Single replacements in an antibody Fv against a DUF4258 protein

The starting design is an antibody Fv modelled against a bacterial DUF4258 domain-containing protein. Its heavy and light chains gather around a short target loop and the strands beside it.

Target sequence: MNRLNRNEAMKLVQRCLKEGQVSFSSHALEELDADDMTTQDAINVLRGGRIETEAEWERGSWRYRVSTPRYVVVVAFRPELNLVVVTAWRK

Starting design: VH: QVQLVQSGAEVKKPGASVKVSCKAFGYTFTDYLYHWVRQAPGQGLEWVGWIDAANGDTRYAQKFQGRVTMTRDTSISTAYMELSRLRSDDTAVYYCARLAQDFDPNDEDYWGQGTMVTVSS VL: DIQMTQSPSSVSASVGDRVTIACQASQSIKNYLNWYQQRPGKAPQLLIYKASTLASGVPSRFSGSGSGTDFTLTINSLQPEDFATYYCQQDRSEYVTFGGGTKLEIK

Predicted complex (target, then binder):
Amino acid sequence: MNRLNRNEAMKLVQRCLKEGQVSFSSHALEELDADDMTTQDAINVLRGGRIETEAEWERGSWRYRVSTPRYVVVVAFRPELNLVVVTAWRK
Amino acid sequence: QVQLVQSGAEVKKPGASVKVSCKAFGYTFTDYLYHWVRQAPGQGLEWVGWIDAANGDTRYAQKFQGRVTMTRDTSISTAYMELSRLRSDDTAVYYCARLAQDFDPNDEDYWGQGTMVTVSS
Amino acid sequence: DIQMTQSPSSVSASVGDRVTIACQASQSIKNYLNWYQQRPGKAPQLLIYKASTLASGVPSRFSGSGSGTDFTLTINSLQPEDFATYYCQQDRSEYVTFGGGTKLEIK
């Protein structure tokens, strides 16, 4: 996967939500539960949040932080408009 | 069953090139990076580079930049590494590997069986 | 490039001993440090990922710790099958690097 700038990444997030798929890693599900977040909360962050930091390479993929005042959701992109929520937490 | 199968051993003269193949079985080839790691006899592991099977992007260790080319053929789920201008100190076992990635909760890595490349006069 | 310095280069120990292997990164790699075991004549195999998480099927006598630049692999109650070479490896960077390896010999 190519590294995206913040604008490209945010556009791809919106495409994945509209035309593709969103999945959650087991780790992401555990962190959502620990912070009393639902998967719908995470999806709402992806819809309404902003990417304000540059991509970071971690463990084989580019990671993008989508944040709102209350939450952070970290995503990676797979082929064919697949978005994976890697981790999330309440600020 | 997830498996990486490499091409057979090669004997080359200095100045020649070698191309090693790595065929993937049992999963979606394009989802992963394919790493190449070599090991000279009695020595440690040395990372050569990776290729992104989805788009063909590569990263090479600086030591190999200009001498190594990694490619893939998605139609046969195969990654390739070609090393040119061979020297005797390129003699090593060359492994391909699919290393563990974070967003797949599996903690599994998969390595090919290794390809011995011997460079001698 | 992120350099990985591994120590000691070799160690001899007896069955039942506790063995500790160190790995130091030239800059912070957070917890993106993996440990591999390589038995003679075999490909490496993942032992620990994210500094401290055991890979599937790895016995609980293995443990990893550390973050930032300093990392440790510990083998409690060494067994004969633990004769192998151990490598640390960082995946914080697009450019992977391995430590120099630690050869563990059983007395």

All structures and effects on binding are computed, not measured. Binder residues carry H: for the heavy chain or L: for the light chain, and target residues have no prefix. Numbering is sequential along each chain, not by an antibody scheme.

Target R59 is surrounded by binder side chains: H:D102 and L:D91 form salt bridges with it, L:N34 adds a hydrogen bond, and L:Y32, L:Y49 and L:K50 lie against it. Nearby, H:L33, H:W50 and L:E94 meet W57, while L:K30 pairs with E56 and E58. H:F103 rests on R78 and V84, and CDR-H2 reaches M1 and N2. Each trial makes one replacement in the template, meaning the best design so far.

Trial 1 is Y to L at position L:32, in CDR-L1, where the tyrosine lies against E58 and R59 and hydrogen-bonds to E58. The replacement seems to enhance predicted affinity, and this variant becomes the template. Leucine keeps both packing contacts without the hydrogen bond, which suggests that the site needs a nonpolar surface more than a hydroxyl group.

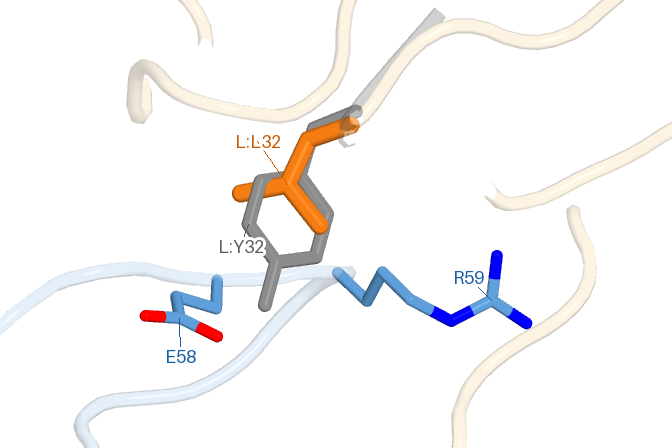
Y to L at position L:32, with the old side chain in gray, the new one in orange and target residues E58 and R59 in blue. The close-ups each come from a single predicted structure, whose polar contacts are dashed; the text goes by what most predictions agree on, which may be fewer bonds.

Trial 2 is N to Q at position L:34, an asparagine that only grazes R59 in the current template. The direction of predicted binding is downward, so asparagine stays. Glutamine gains no firmer hold on R59. The H:A100 backbone picks up a hydrogen bond to that arginine, but H:F103 loses V84, so the longer amide may shift the neighboring CDR-H3.

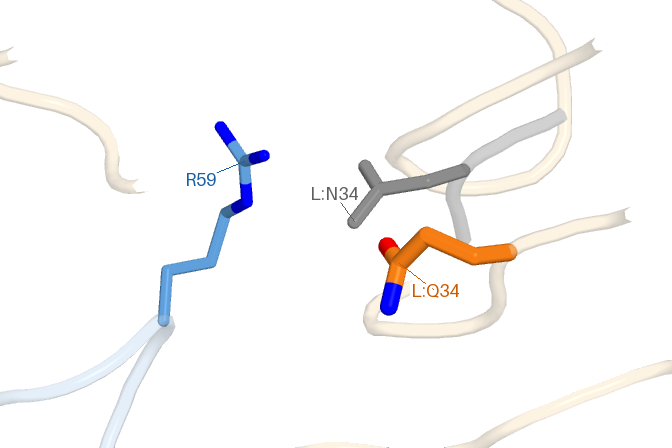
N to Q at position L:34, beside target R59.

Trial 3 is D to W at position H:102, in CDR-H3. The aspartate forms salt bridges with R59 and R63 and also contacts V86. In this binder, the replacement is a large predicted setback and is dropped. Tryptophan touches R59, S61, A76, V84 and V86 and hydrogen-bonds to S61, but both salt bridges vanish, and H:F103 loses R78 and V84. The ring probably crowds its neighbor while removing a useful charge.

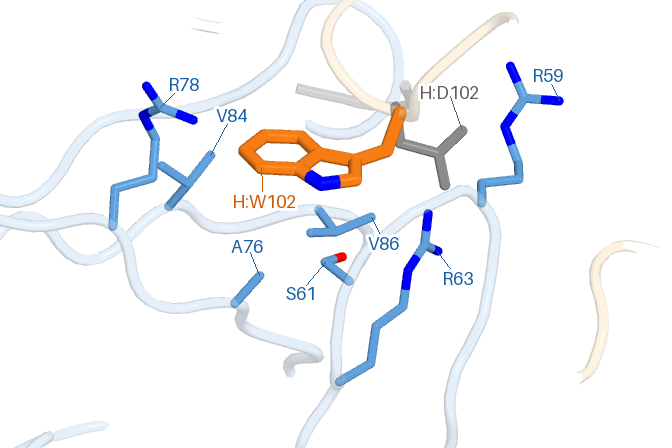
D to W at position H:102, among target R59, S61, R63, A76, R78, V84 and V86.

Trial 4 is D to Y at position H:31, in CDR-H1, where the aspartate scarcely reaches R78. The replacement gives a greatly improved computed affinity and joins the template. Tyrosine lies against R78, and H:D104 gains a salt bridge to the same arginine. An aromatic ring offers arginine a broad, flat surface, and here it may also steady R78 for that pairing.

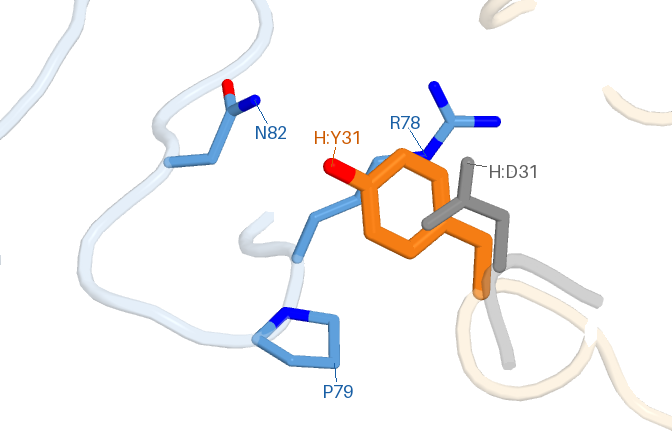
D to Y at position H:31, with target R78, P79 and N82.

Trial 5 is L to I at position L:32, where leucine contacts E58 and R59. The replacement seems to leave predicted affinity intact, and the template keeps leucine. Isoleucine packs against E58 alone, and L:D91 loses its salt bridge to R59. The contacts do not explain why these losses cost so little, but either aliphatic side chain appears acceptable.

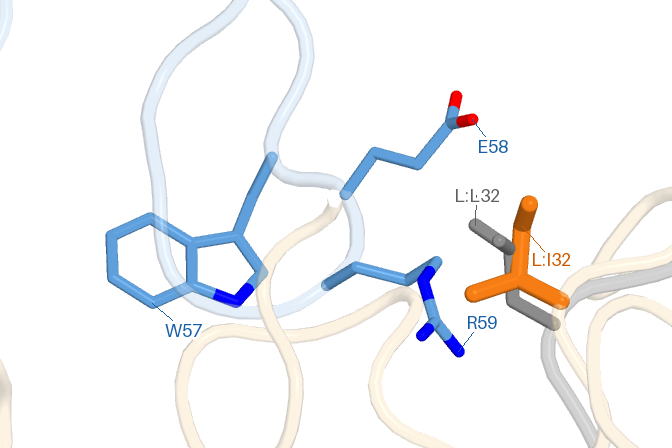
L to I at position L:32, near target W57, E58 and R59.

Trial 6 is K to Y at position L:30, whose lysine forms salt bridges with E56 and E58. Modelled binding moves downward, and lysine is retained. Tyrosine finds no lasting contact with the target. Two neighboring glutamates probably call for a positive charge, which a neutral ring cannot supply.

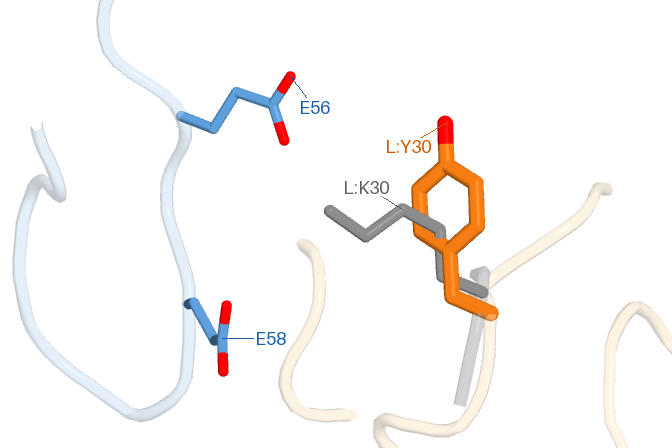
K to Y at position L:30, with target E56 and E58.

Trial 7 is D to N at position H:57, in CDR-H2, where the aspartate makes only faint contact with N2. Introduced into this binder, the replacement is a predicted improvement and is carried forward. Both H:N57 and H:N55 now hydrogen-bond to N2. An amide can donate hydrogen bonds as well as accept them, which may make it a better partner for the target's asparagine.

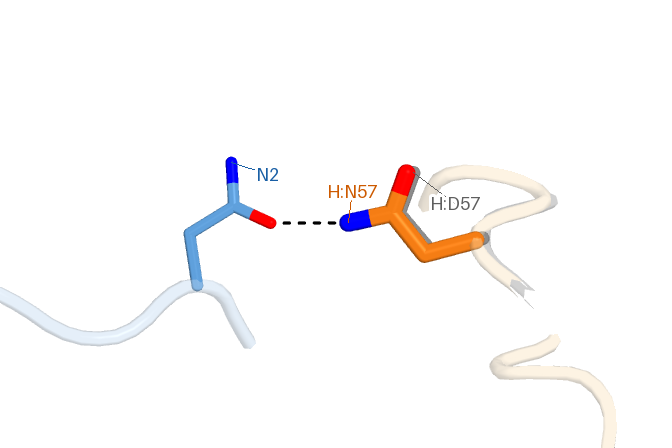
D to N at position H:57, beside target N2.

Trial 8 is D to A at position L:91, in CDR-L3. The aspartate holds R59 through packing, a salt bridge and a hydrogen bond between backbones. The variant's expected affinity is compromised, and the template is unchanged. Alanine preserves the packing and the backbone bond, but the salt bridge goes, as does the hydrogen bond from L:N34 to R59. Losing both polar contacts together is the likely cost.

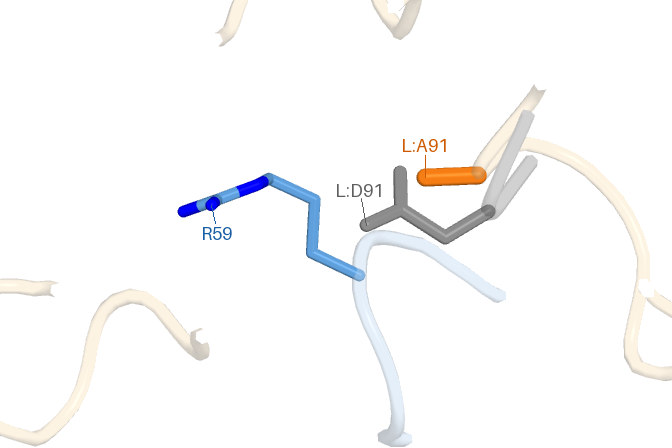
D to A at position L:91, with target R59.

Trial 9 is K to D at position L:50, in CDR-L2, where the lysine lies alongside R59. The replacement seems to diminish predicted affinity sharply and is discarded. The new aspartate does form a salt bridge with R59, but the arginine loses its bonds to L:D91 and L:N34. The added acid may draw R59 away from better partners.

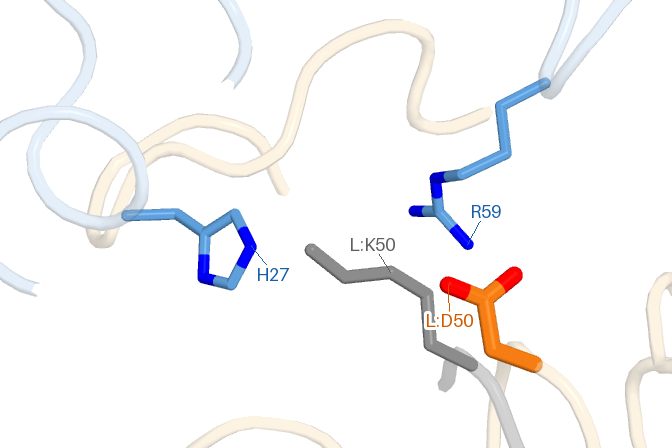
K to D at position L:50, near target H27 and R59.

Trial 10 is T to H at position H:30, a threonine that just brushes P79. Computed binding shows no clear move in either direction, so threonine stays. Histidine rests on P79 and hydrogen-bonds to E80, while H:D102 stops packing against R59. The gain at the rim may be offset by the loss at the center.

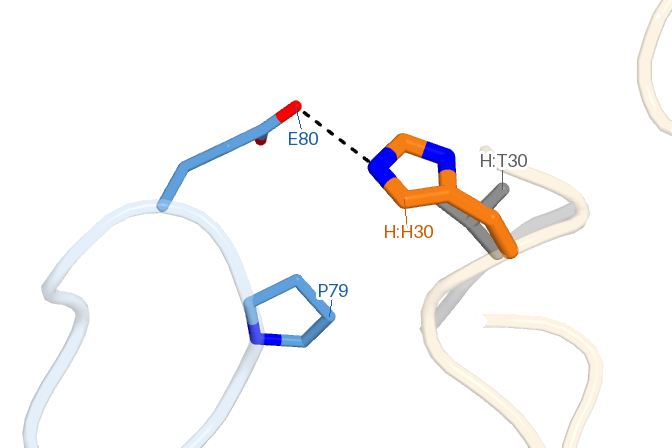
T to H at position H:30, with target P79 and E80.

Trial 11 is A to V at position H:100, where alanine has only marginal contact with R59. The replacement is a setback for modelled binding and is not kept. Valine does pack against R59, but H:F103 loses V86 and H:D104 loses its salt bridge to R78. The branched side chain probably nudges the rest of CDR-H3 out of place.

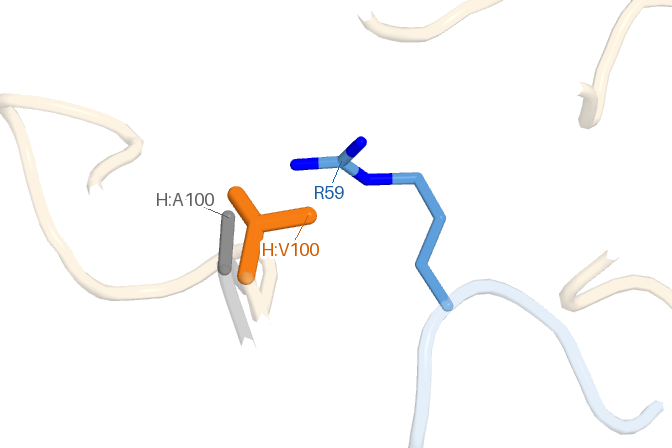
A to V at position H:100, beside target R59.

Trial 12 is K to S at position L:50, again replacing the lysine that flanks R59. It gives a reduced predicted affinity, so lysine remains. Serine hardly reaches the arginine. Since both short side chains tried here do worse, lysine's long hydrocarbon stem seems to provide packing that is worth having despite the like charge.

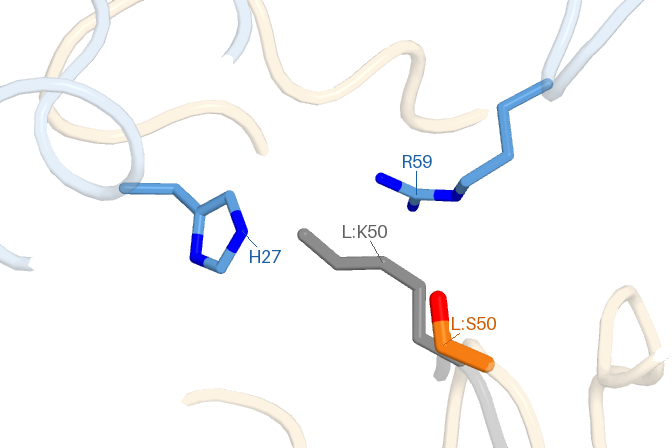
K to S at position L:50, near target H27 and R59.

Trial 13 is R to K at position L:92, whose arginine hydrogen-bonds to the backbone of W57. Computed affinity appears essentially intact, and the template keeps arginine. Lysine makes only glancing contact with W57, suggesting that this hydrogen bond contributes little, at least while the position stays long and positive.

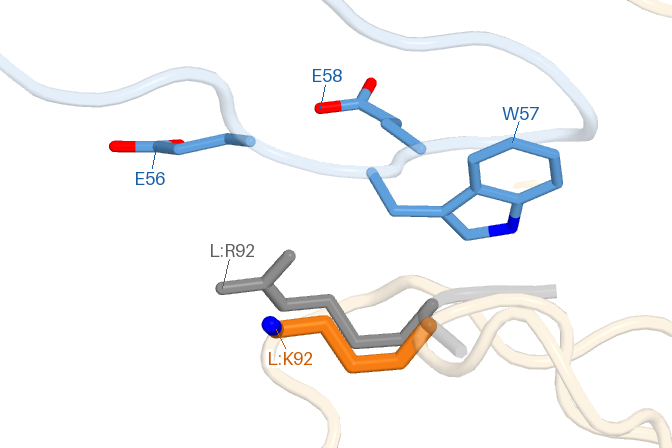
R to K at position L:92, with target E56, W57 and E58.

Trial 14 is L to D at position H:33, where leucine sits against W57 and G60. Predicted binding heads steeply downward, and leucine is retained. Aspartate scarcely meets either residue, L:K30 loses its salt bridge to E58, and L:L32 no longer packs against R59. A short, charged group is probably a poor match for this nonpolar patch and may loosen the fit around the whole loop.

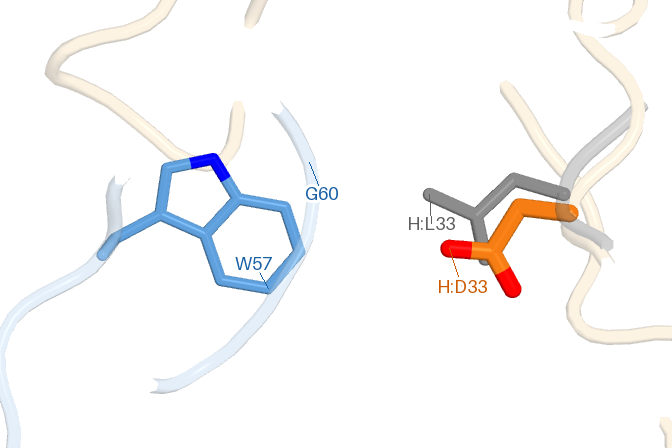
L to D at position H:33, beside target W57 and G60.

Trial 15 is Y to D at position H:31, restoring the starting residue where tyrosine now contacts R78 and P79. In this binder, the replacement is a major setback for expected binding, and tyrosine stays. Aspartate touches R78 and forms a salt bridge with it, but the P79 contact is gone, H:F103 loses A76 and V86, and H:N55 loses its bond to N2. Charge pairing apparently cannot stand in for the ring's surface.

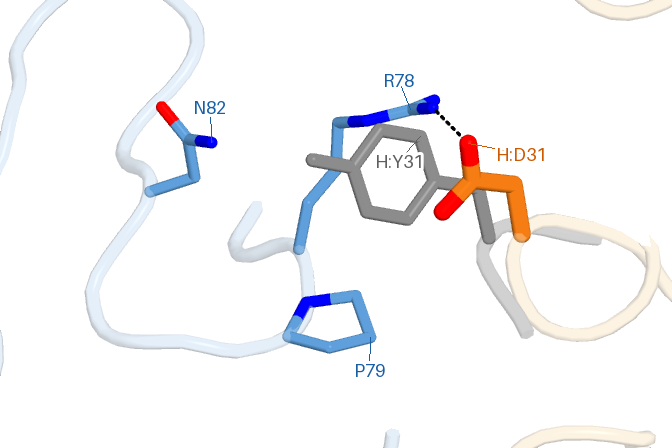
Y to D at position H:31, with target R78, P79 and N82.

Trial 16 is Y to E at position H:31, replacing the same ring on R78 and P79. The resulting modelled affinity is compromised, and the template stands. Glutamate also packs and pairs with R78 while missing P79, but H:F103 keeps its contacts. Its extra length may explain why it costs less than aspartate.

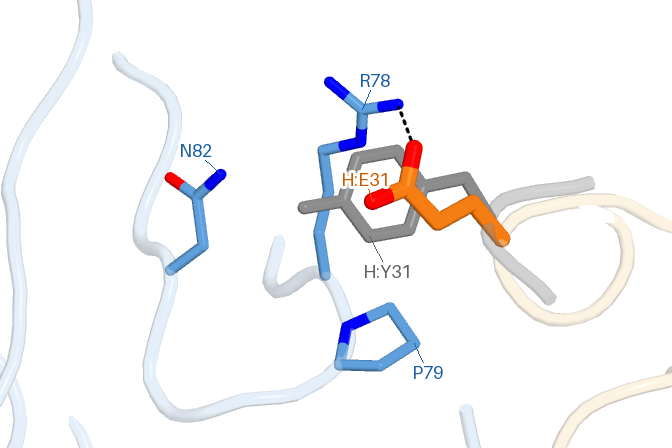
Y to E at position H:31, with target R78, P79 and N82.

The best design of the series is the template reached in trial 7. It carries Y to L at position L:32, D to Y at position H:31 and D to N at position H:57. Its predicted binding is far better than that of the start, and its interface is modelled with confidence.

Final design: VH: QVQLVQSGAEVKKPGASVKVSCKAFGYTFTYYLYHWVRQAPGQGLEWVGWIDAANGNTRYAQKFQGRVTMTRDTSISTAYMELSRLRSDDTAVYYCARLAQDFDPNDEDYWGQGTMVTVSS VL: DIQMTQSPSSVSASVGDRVTIACQASQSIKNLLNWYQQRPGKAPQLLIYKASTLASGVPSRFSGSGSGTDFTLTINSLQPEDFATYYCQQDRSEYVTFGGGTKLEIK

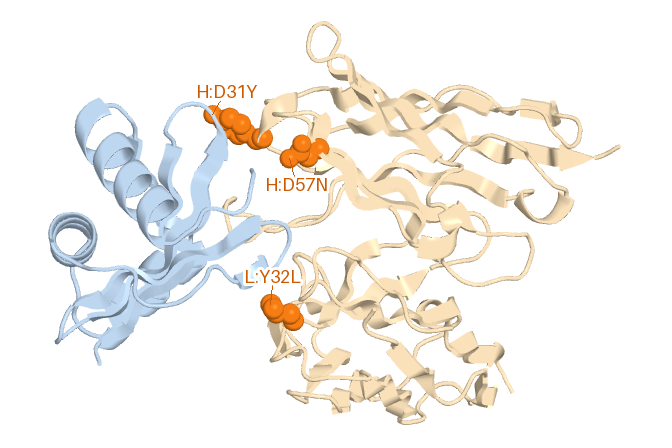
The whole final complex, with the target in pale blue, the binder in pale orange and the side chains that differ from the start as orange spheres.

Against this target, the predictions favor a binder that encloses R59, with aspartates at H:102 and L:91, a short amide at L:34, a long lysine at L:50 and an aliphatic residue at L:32. Beside that center, they favor a hydrophobic side chain at H:33 for W57 and G60, and a positive charge at L:30 for E56 and E58. On the neighboring patch, tyrosine at H:31 covers R78 and P79, accompanied by H:F103 on the strands and H:D104 paired with R78. A neutral amide at H:57 suits N2, while H:30 and L:92 each tolerate the one alternative tried.

The predictions argue against extra bulk at H:100, H:102 and L:34, and against acids at H:31, H:33 and L:50. Even a new salt bridge to a target arginine is disfavored here when it comes at the expense of existing packing or of that arginine's other partners.